The starting nanobody covers a largely nonpolar surface of UPF0235 protein COA94_00010, from a Rickettsiales bacterium. This surface is made of the N-terminal segment, neighboring strands, the end of a helix and the C-terminal tail.

Target: MPKIALKVKAGARQNSINGIIEIDNKPYLKLSIKSSPEKGKANKMIIDFLAKEWGMRKSDLTIISGKTSQYKILHIKEP

Starting nanobody: QVQLQESGGGLVQAGGSLRLSCAASGNSLYNILMGWYRQAPGKEREFVAAIMSGGTTAYADSVKGRFTISRDNAKNTVYLQMNSLKPEDTAVYYCASGVDTYWGQGTQVTVSS

This is the structural model for those sequences.
């Protein structure tokens, strides 16, 4: 099941996928997220946004690392 | 489940070109982020290039301007066009889905001086 590394900017004006950046030999998906950086709020909005963007159920997406960090690991569950 | 099969490796002289292919079978979820990595003998595996399902790409600094990652969604295949090859590009090249999640078996690229 794929894992995707995220670099998240909270407090943005719009939710958006801003491209890929390489950090320490890993590709990170850059995201802007409207929610404040408060623990939990940004993570929920990330899941809601990406589920919609990728045509997936929210329950198929889980942040498994970096819940309080701008650097997060997203796990994508196969149906 | 997904299976990744790399092909297109070989021996080439410095300055030459090769095109690697990564054929993927299984669930389309692995298509969100696909990438190429390489590992030279005695070194750690390093990032080469990545492509999102929407076509956005990124490259390691060492290959920018020489390598191009692309995808054919109909064939479920990702490509790495390698131009202006150098001896330091010698490595086993691996296709991957996501970050360190699913790997192919690798294809050897050898660049002679």
């Amino acid at each position: 099941m794929p894992k995707i590394a995220l670099k998240v900017k909270a407090g943005a004006r719009q939710n958006s996928i801003n491209g890929i950046i390489e950090i320490d030999n890993k590709p990170y998906l850059k995201l802007s997220i409207k929610s404040s950086p408060e623990k939990g709020k940004a993570n929920k909005m990330i899941i809601d946004f990406l589920a919609k963007e990728w045509g997936m159920r929210k329950s198929d997406l889980t942040i498994i690392s970096g819940k309080t960090s701008q650097y997060k690991i997203l796990h994508i569950k196969e149906p | 489940q997904v299976q990744l099969q790399e092909s297109g490796g070989g021996l080439v002289q410095a300055g030459g070109s090769l095109r690697l292919s990564c054929a993927a079978s299984g669930n389309s979820l692995y298509n969100i982020l696909m990438g190429w990595y390489r590992q030279a003998p005695g070194k750690e595996r390093e990032f080469v290039a990545a492509i999102m399902s929407g076509g956005t790409t990124a490259y390691a600094d060492s290959v920018k301007g020489r390598f191009t990652i692309s995808r054919d969604n109909a064939k479920n295949t990702v490509y790495l066009q390698m131009n202006s090859l150098k001896p330091e590009d010698t490595a086993v090249y691996y296709c991957a889905s996501g970050v360190d999640t699913y790997w192919g078996q690798g294809t050897q690229v050898t660049v002679s001086s």

All structures and outcomes here are model predictions, and none has been checked by experiment. Numbering runs sequentially along each chain, not by an antibody scheme.

At the start, the binder's CDR1 lies against target Ile4, Trp54, Met56 and Ile76, its CDR2 against Ile17, Gly19 and Ile20, and its CDR3 along Met1 to Ile4. Each design is compared with the baseline, the best design up to that point.

## Design 1

A58G/S97A/G98K/T101V ranks worse than the starting baseline. Binder Lys98 gains a salt bridge to target Glu78, but Gly58 gives up most of the packing on target Ile20. Val101, lacking threonine's hydroxyl, loses the hydrogen bond to the target's Lys3 backbone and the contact with Met1. These losses may outweigh the new charge pair.

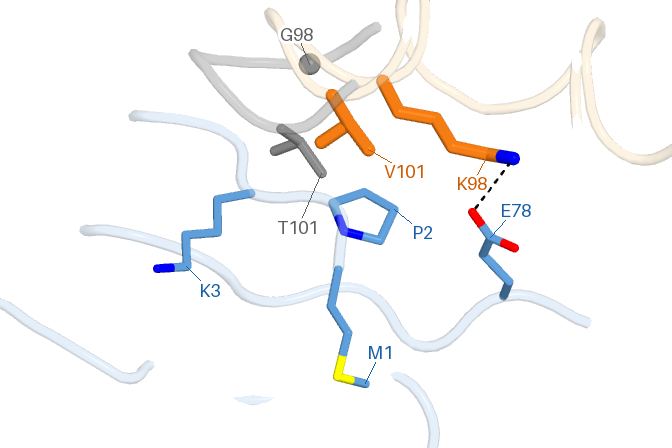
T101V and G98K near target Met1, Pro2, Lys3 and Glu78, with old side chains gray, new ones orange and target residues blue. Throughout, dashed lines are the polar contacts of just the one model drawn; the discussion ignores those that don't recur across predictions.

## Design 2

With I51F/T57I, predicted binding is much weaker. Both original CDR2 residues only graze target Ile20, and the variant cannot be placed reliably. Such slight contacts do not explain the drop, though larger side chains might disturb the loop itself.

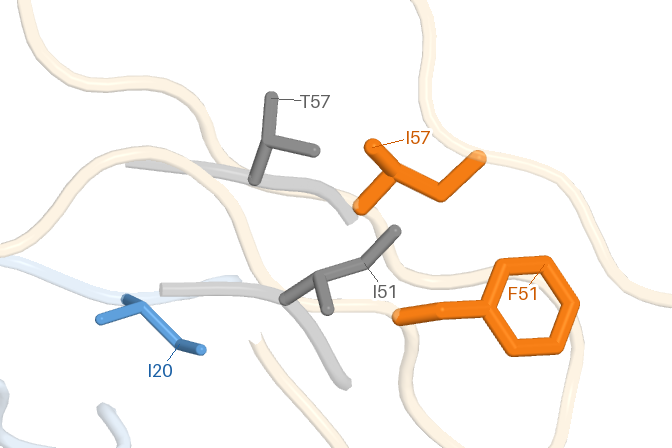
I51F and T57I beside target Ile20.

## Design 3

Y30F/I51L is expected to be a weaker binder. Binder residue 30 loses its faint touch on target Pro2, while residue 51 still just brushes Ile20. Elsewhere, binder Tyr102 loses its hydrogen bond to the target's Met1 backbone, so the cost may be indirect.

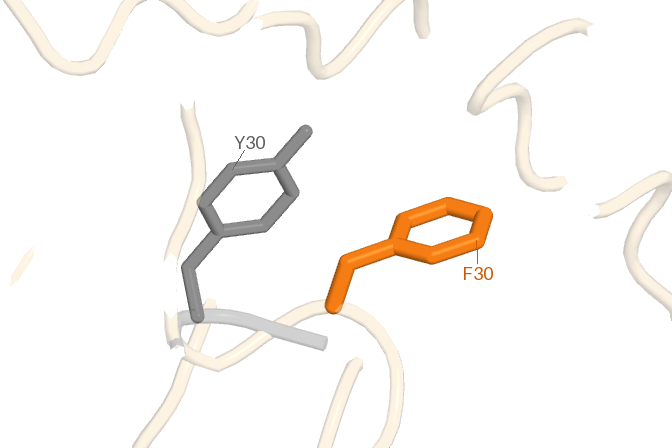
Y30F, with the old binder laid onto the new pose and no target residue close enough to draw.

## Design 4

The model makes T56V/T101I less likely to bind. Binder Val56 rests on target Gly19 as threonine did. Ile101 packs along target Met1, Pro2 and Lys3 but cannot keep the hydrogen bond to the Lys3 backbone. As in design 1, a nonpolar side chain seems a poor trade for that hydroxyl.

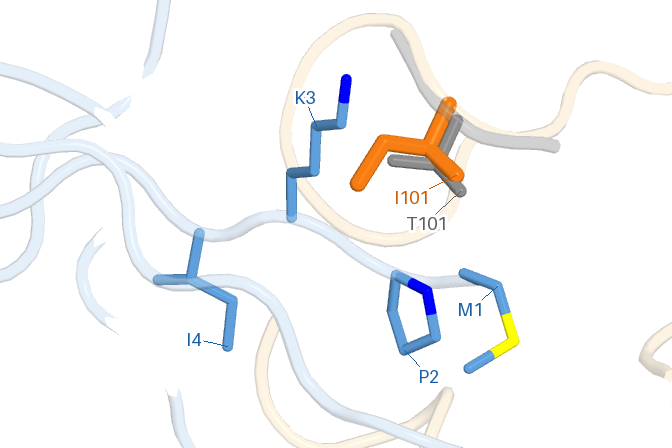
T101I alongside target Met1, Pro2, Lys3 and Ile4.

## Design 5

I32T/L33F/T57E/T101N is predicted to be severely damaging. In the baseline, binder Ile32 packs on target Ile4 and Trp54, and Leu33 on Ile4 and Pro27. A smaller, polar threonine beside a bulky ring may spoil that fit, but no dependable pose emerges and no single change can be blamed.

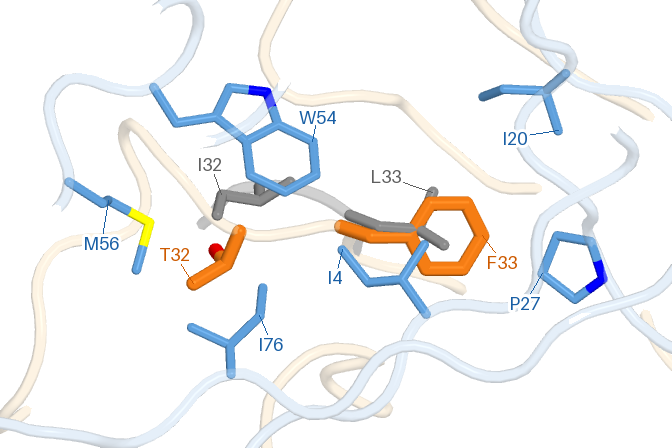
L33F and I32T laid onto the earlier pose, near target Ile4, Pro27 and Trp54.

## Design 6

L29I/T101Q ranks far worse. Binder Leu29 normally lies on target Met56, Ile76 and Pro79, while Thr101 holds the target's N-terminal segment. The variant alters both sites and leaves the binding mode uncertain, so their effects cannot be separated.

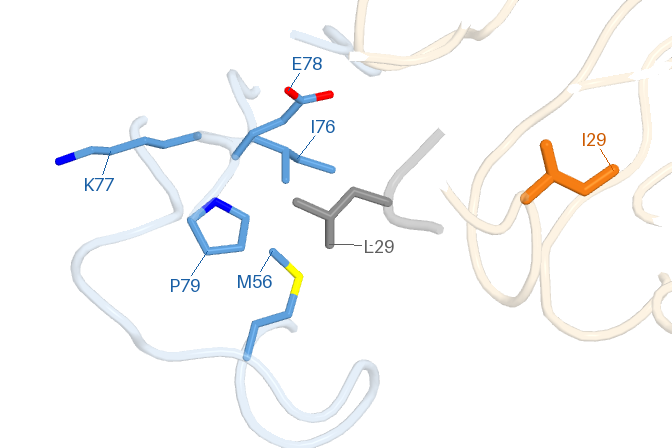
L29I laid onto the earlier pose, near target Met56, Ile76 and Pro79.

## Design 7

L33I alone weakens predicted binding. The binder's side chain keeps target Ile4 but trades Pro27 for the target's Leu29. The two residues are equally large and similarly hydrophobic, so shape probably matters: isoleucine branches closer to the backbone.

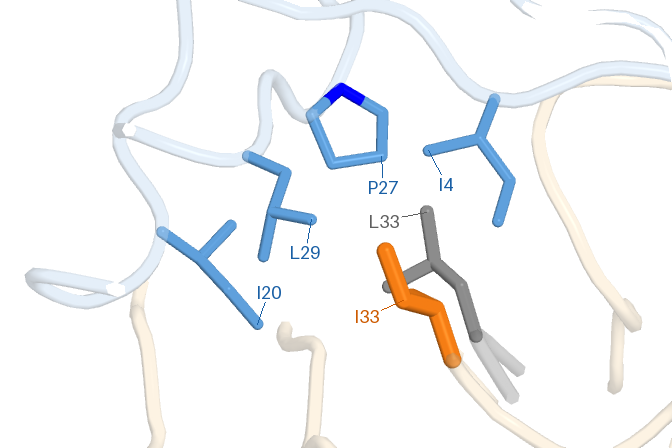
L33I among target Ile4, Ile20, Pro27 and Leu29.

## Design 8

A50F/I51T is far less likely to bind, by the model. Binder Ala50 already meets target Pro27 with just a methyl group, so a ring may not fit. No convincing complex is available to check this, and Thr51 could also contribute.

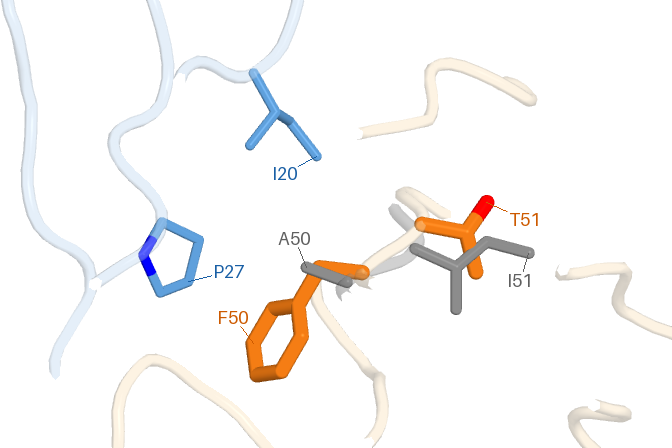
A50F and I51T near target Ile20 and Pro27.

## Design 9

I32L/L33T is expected to be a much weaker binder. Both original residues cover target Ile4, and the variant has no well-defined pose. Threonine at 33 shares the early branching of the isoleucine in design 7 and offers less nonpolar surface, which makes it a plausible culprit.

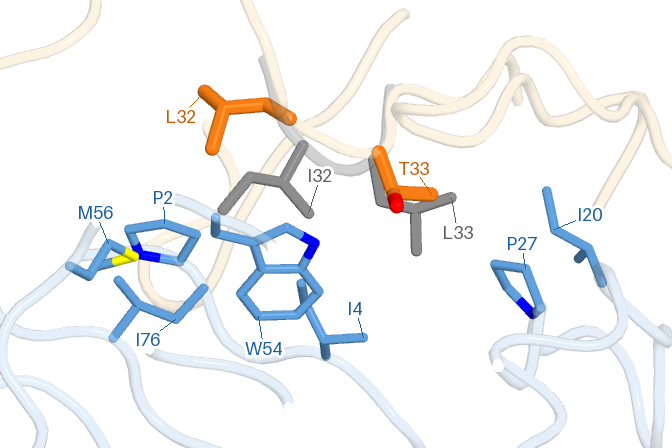
I32L and L33T laid onto the earlier pose, near target Ile4, Pro27 and Trp54.

## Design 10

For I32L/M52D/S53G/A58L, predicted binding is weaker. Binder Leu58 spreads across target Ile20, Ile21 and Glu22, while Leu32 exchanges target Trp54 for Pro2. Asp52 keeps Ile20 but loses methionine's reach to target Ile17 and Leu29. A short, charged side chain probably suits this oily patch poorly.

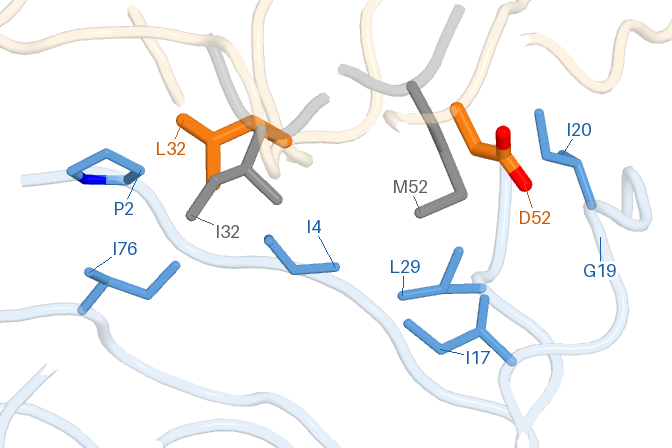
M52D and I32L with target Pro2, Ile4, Ile17, Ile20 and Leu29.

## Design 11

L29Y/A50L/T101D/Y102G ranks much worse. Glycine removes the binder's Tyr102 ring from target Met1 and Pro2, and positions 29 and 50 both grow where they already meet the target. With no trustworthy pose, lost packing and crowding both remain possible causes.

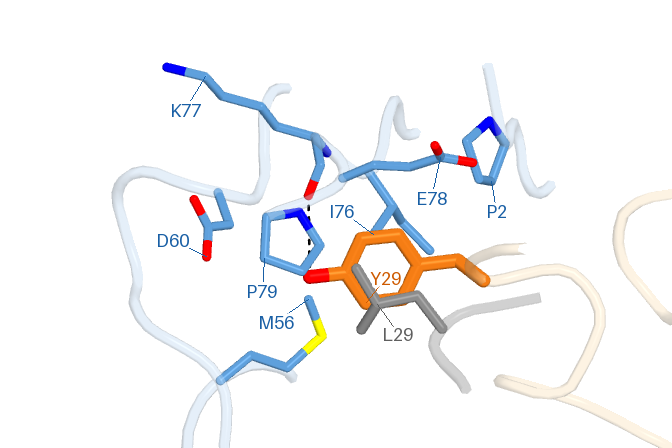
L29Y near target Met56, Ile76 and Pro79.

## Design 12

The prediction for L29I/L33T/D100V/Y102L is again a far weaker binder. The changes affect CDR1 packing on target Ile4 and Ile76 and remove the tyrosine that bonds to the target's Met1 backbone. The model settles on no clear complex, and the starting sequence remains the baseline.

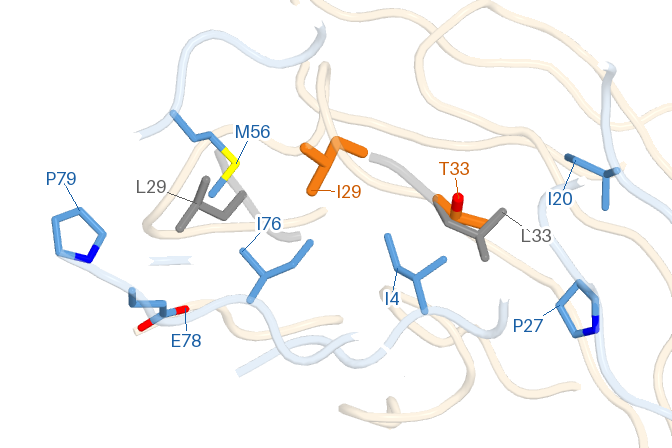
L29I and L33T laid onto the earlier pose, near target Ile4, Pro27 and Ile76.

## Design 13

A58L is predicted to be advantageous and becomes the baseline. Binder Ala58 packed only on target Ile20, whereas leucine also reaches Ile17 and Gly19, plausibly burying more of this nonpolar strand surface. The pose shifts as well, bringing binder Ile32 onto target Ile76 and moving Leu33 from Pro27 to the target's Leu29. Design 10 also carried Leu58, so its other changes probably masked the benefit.

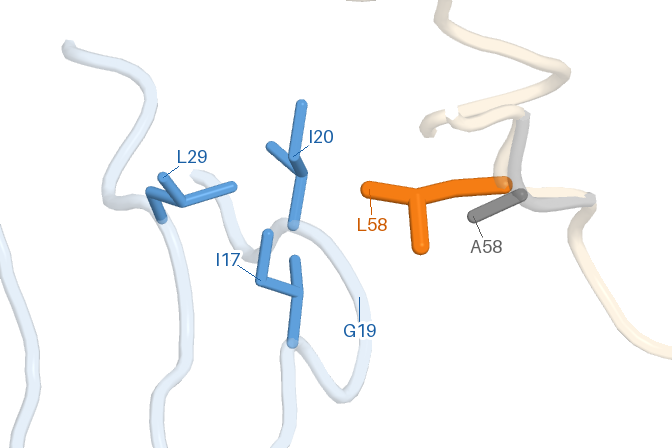
A58L near target Ile17, Gly19, Ile20 and Leu29, with the old binder laid onto the new pose.

## Design 14

V99Y makes predicted binding far weaker than for the new baseline. Binder Val99 sits against target Pro2 and Ile4, and with tyrosine there the model finds no reliable arrangement. The site may lack room for a large ring with a polar tip.

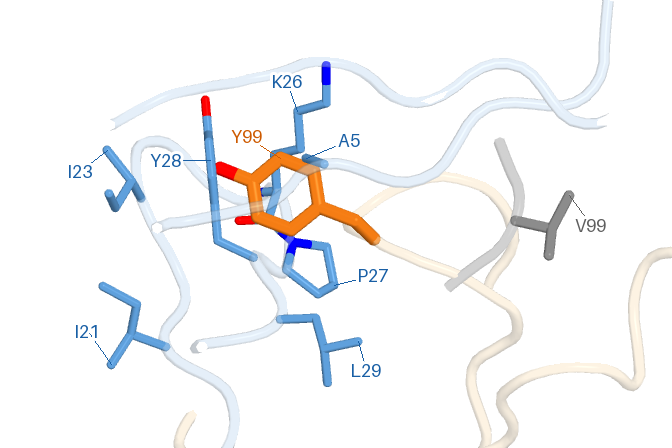
V99Y laid onto the earlier pose, near target Ile21, Lys26, Pro27 and Tyr28.

## Design 15

T56Q ranks worse. In the shifted baseline, binder Thr56 hydrogen-bonds to target Glu53. The longer glutamine bonds to the target's Gly19 backbone instead, in a different pose. The short hydroxyl may help hold CDR2 against the helix.

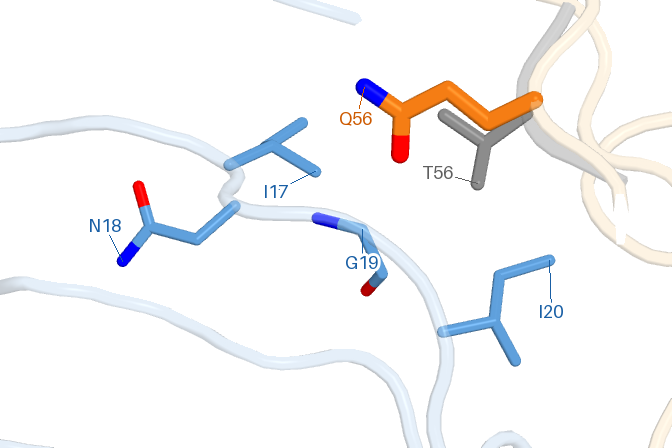
T56Q near target Ile17 to Ile20, with the old binder laid onto the new pose.

## Design 16

L29I/N31F is expected to be a stronger binder and replaces the baseline. Binder Ile29 keeps leucine's contacts with target Pro2, Ile76 and Glu78, and Phe31 makes no lasting contact, so the changed residues do not explain the gain. It may come from new packing elsewhere: binder Tyr30 on target Pro2, Tyr37 on Glu22 and Met52 on Leu29. Ile29 also appeared in designs 6 and 12, so its effect evidently cannot be judged apart from the surrounding sequence.

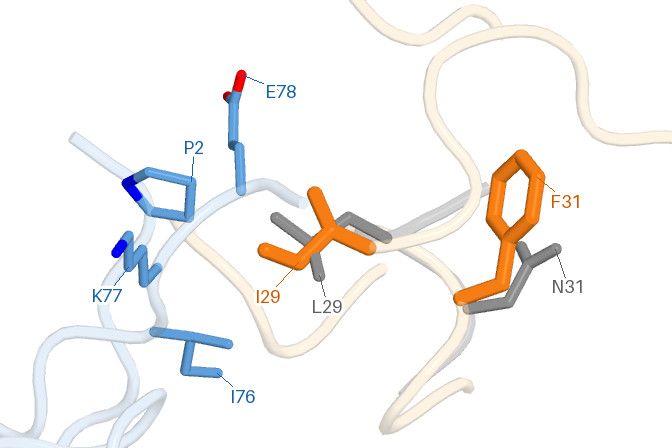
L29I and N31F near target Pro2, Ile76, Lys77 and Glu78.

## Design 17

I29L/Y30N is predicted to be highly damaging. The variant cannot be positioned with confidence. Leucine at 29 served in earlier baselines, so suspicion falls on replacing binder Tyr30, whose ring covers target Pro2, with a small polar amide.

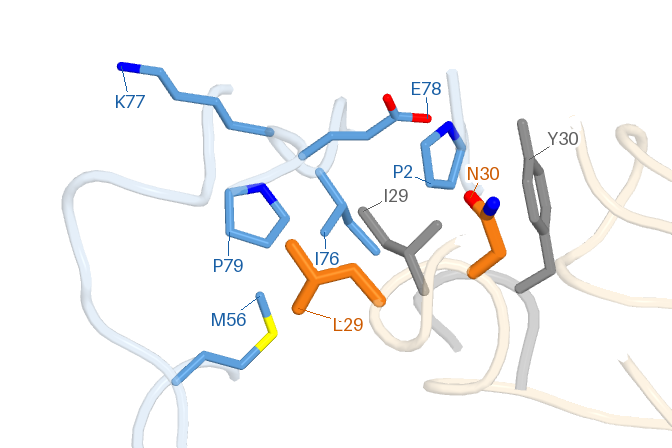
I29L and Y30N near target Pro2, Ile76 and Glu78.

## Design 18

With I29R/G54R/G98L/V99I, predicted binding is stronger, and the changes are kept. Binder Arg29 packs on target Pro2, Met56, Ile76 and Pro79, forms a salt bridge with Asp60 and hydrogen-bonds to the Lys77 backbone. Its long stem and charged tip suit a nonpolar patch with a polar rim.

Binder Arg54 lies on target Glu53 and Trp54 and bonds to the Lys52 backbone. Leu98 reaches target Ile20, and Ile99 adds Ile76 to valine's contacts. These gains come together, alongside the loss of binder Arg45's salt bridge to target Glu22, so no one change earns the credit.

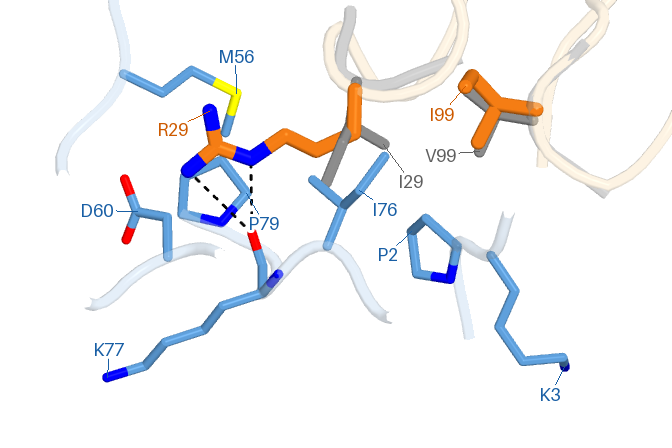
I29R and V99I with target Pro2, Met56, Asp60, Ile76 and Lys77.

## What the target favors

Design 18 is the best overall. It carries L29R/N31F/G54R/A58L/G98L/V99I and ranks far better than the start, with a confidently modelled interface.

Final nanobody: QVQLQESGGGLVQAGGSLRLSCAASGNSRYFILMGWYRQAPGKEREFVAAIMSRGTTLYADSVKGRFTISRDNAKNTVYLQMNSLKPEDTAVYYCASLIDTYWGQGTQVTVSS

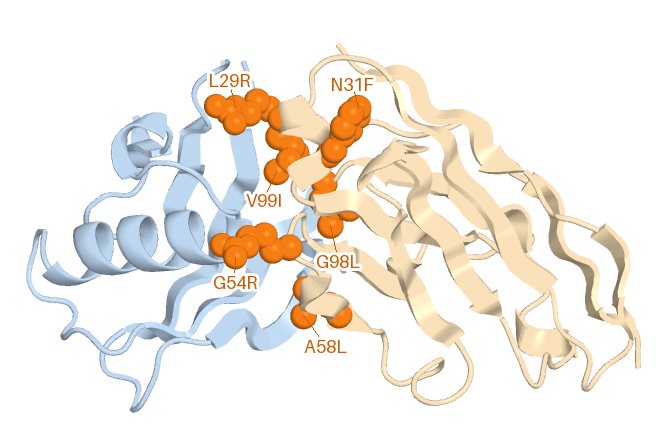
The final complex, with the target pale blue, the binder pale orange and side chains that differ from the start as orange spheres.

The predictions favor well-fitted hydrophobic side chains at the center. Binder Leu58, Met52 and Leu98 cover the strand surface around target Ile17 and Ile20, and Leu58 is the only improvement shown in isolation. Ile32 and Ile99 cover the patch around target Ile4, Trp54 and Ile76, while Tyr30 rests on Pro2.

At the rim, they favor polar groups with a partner in reach: binder Arg29 toward target Asp60, Arg54 and Thr56 toward the helix, Tyr37 toward Glu22, and Asp100 along the Lys3 backbone.

Tested singly, isoleucine at binder position 33, glutamine at 56 and tyrosine at 99 are all disfavored. Combined changes give less direct warnings against bulk at 50, small polar residues at 30, 32, 33 and 52, and replacing Ile51 or Thr101.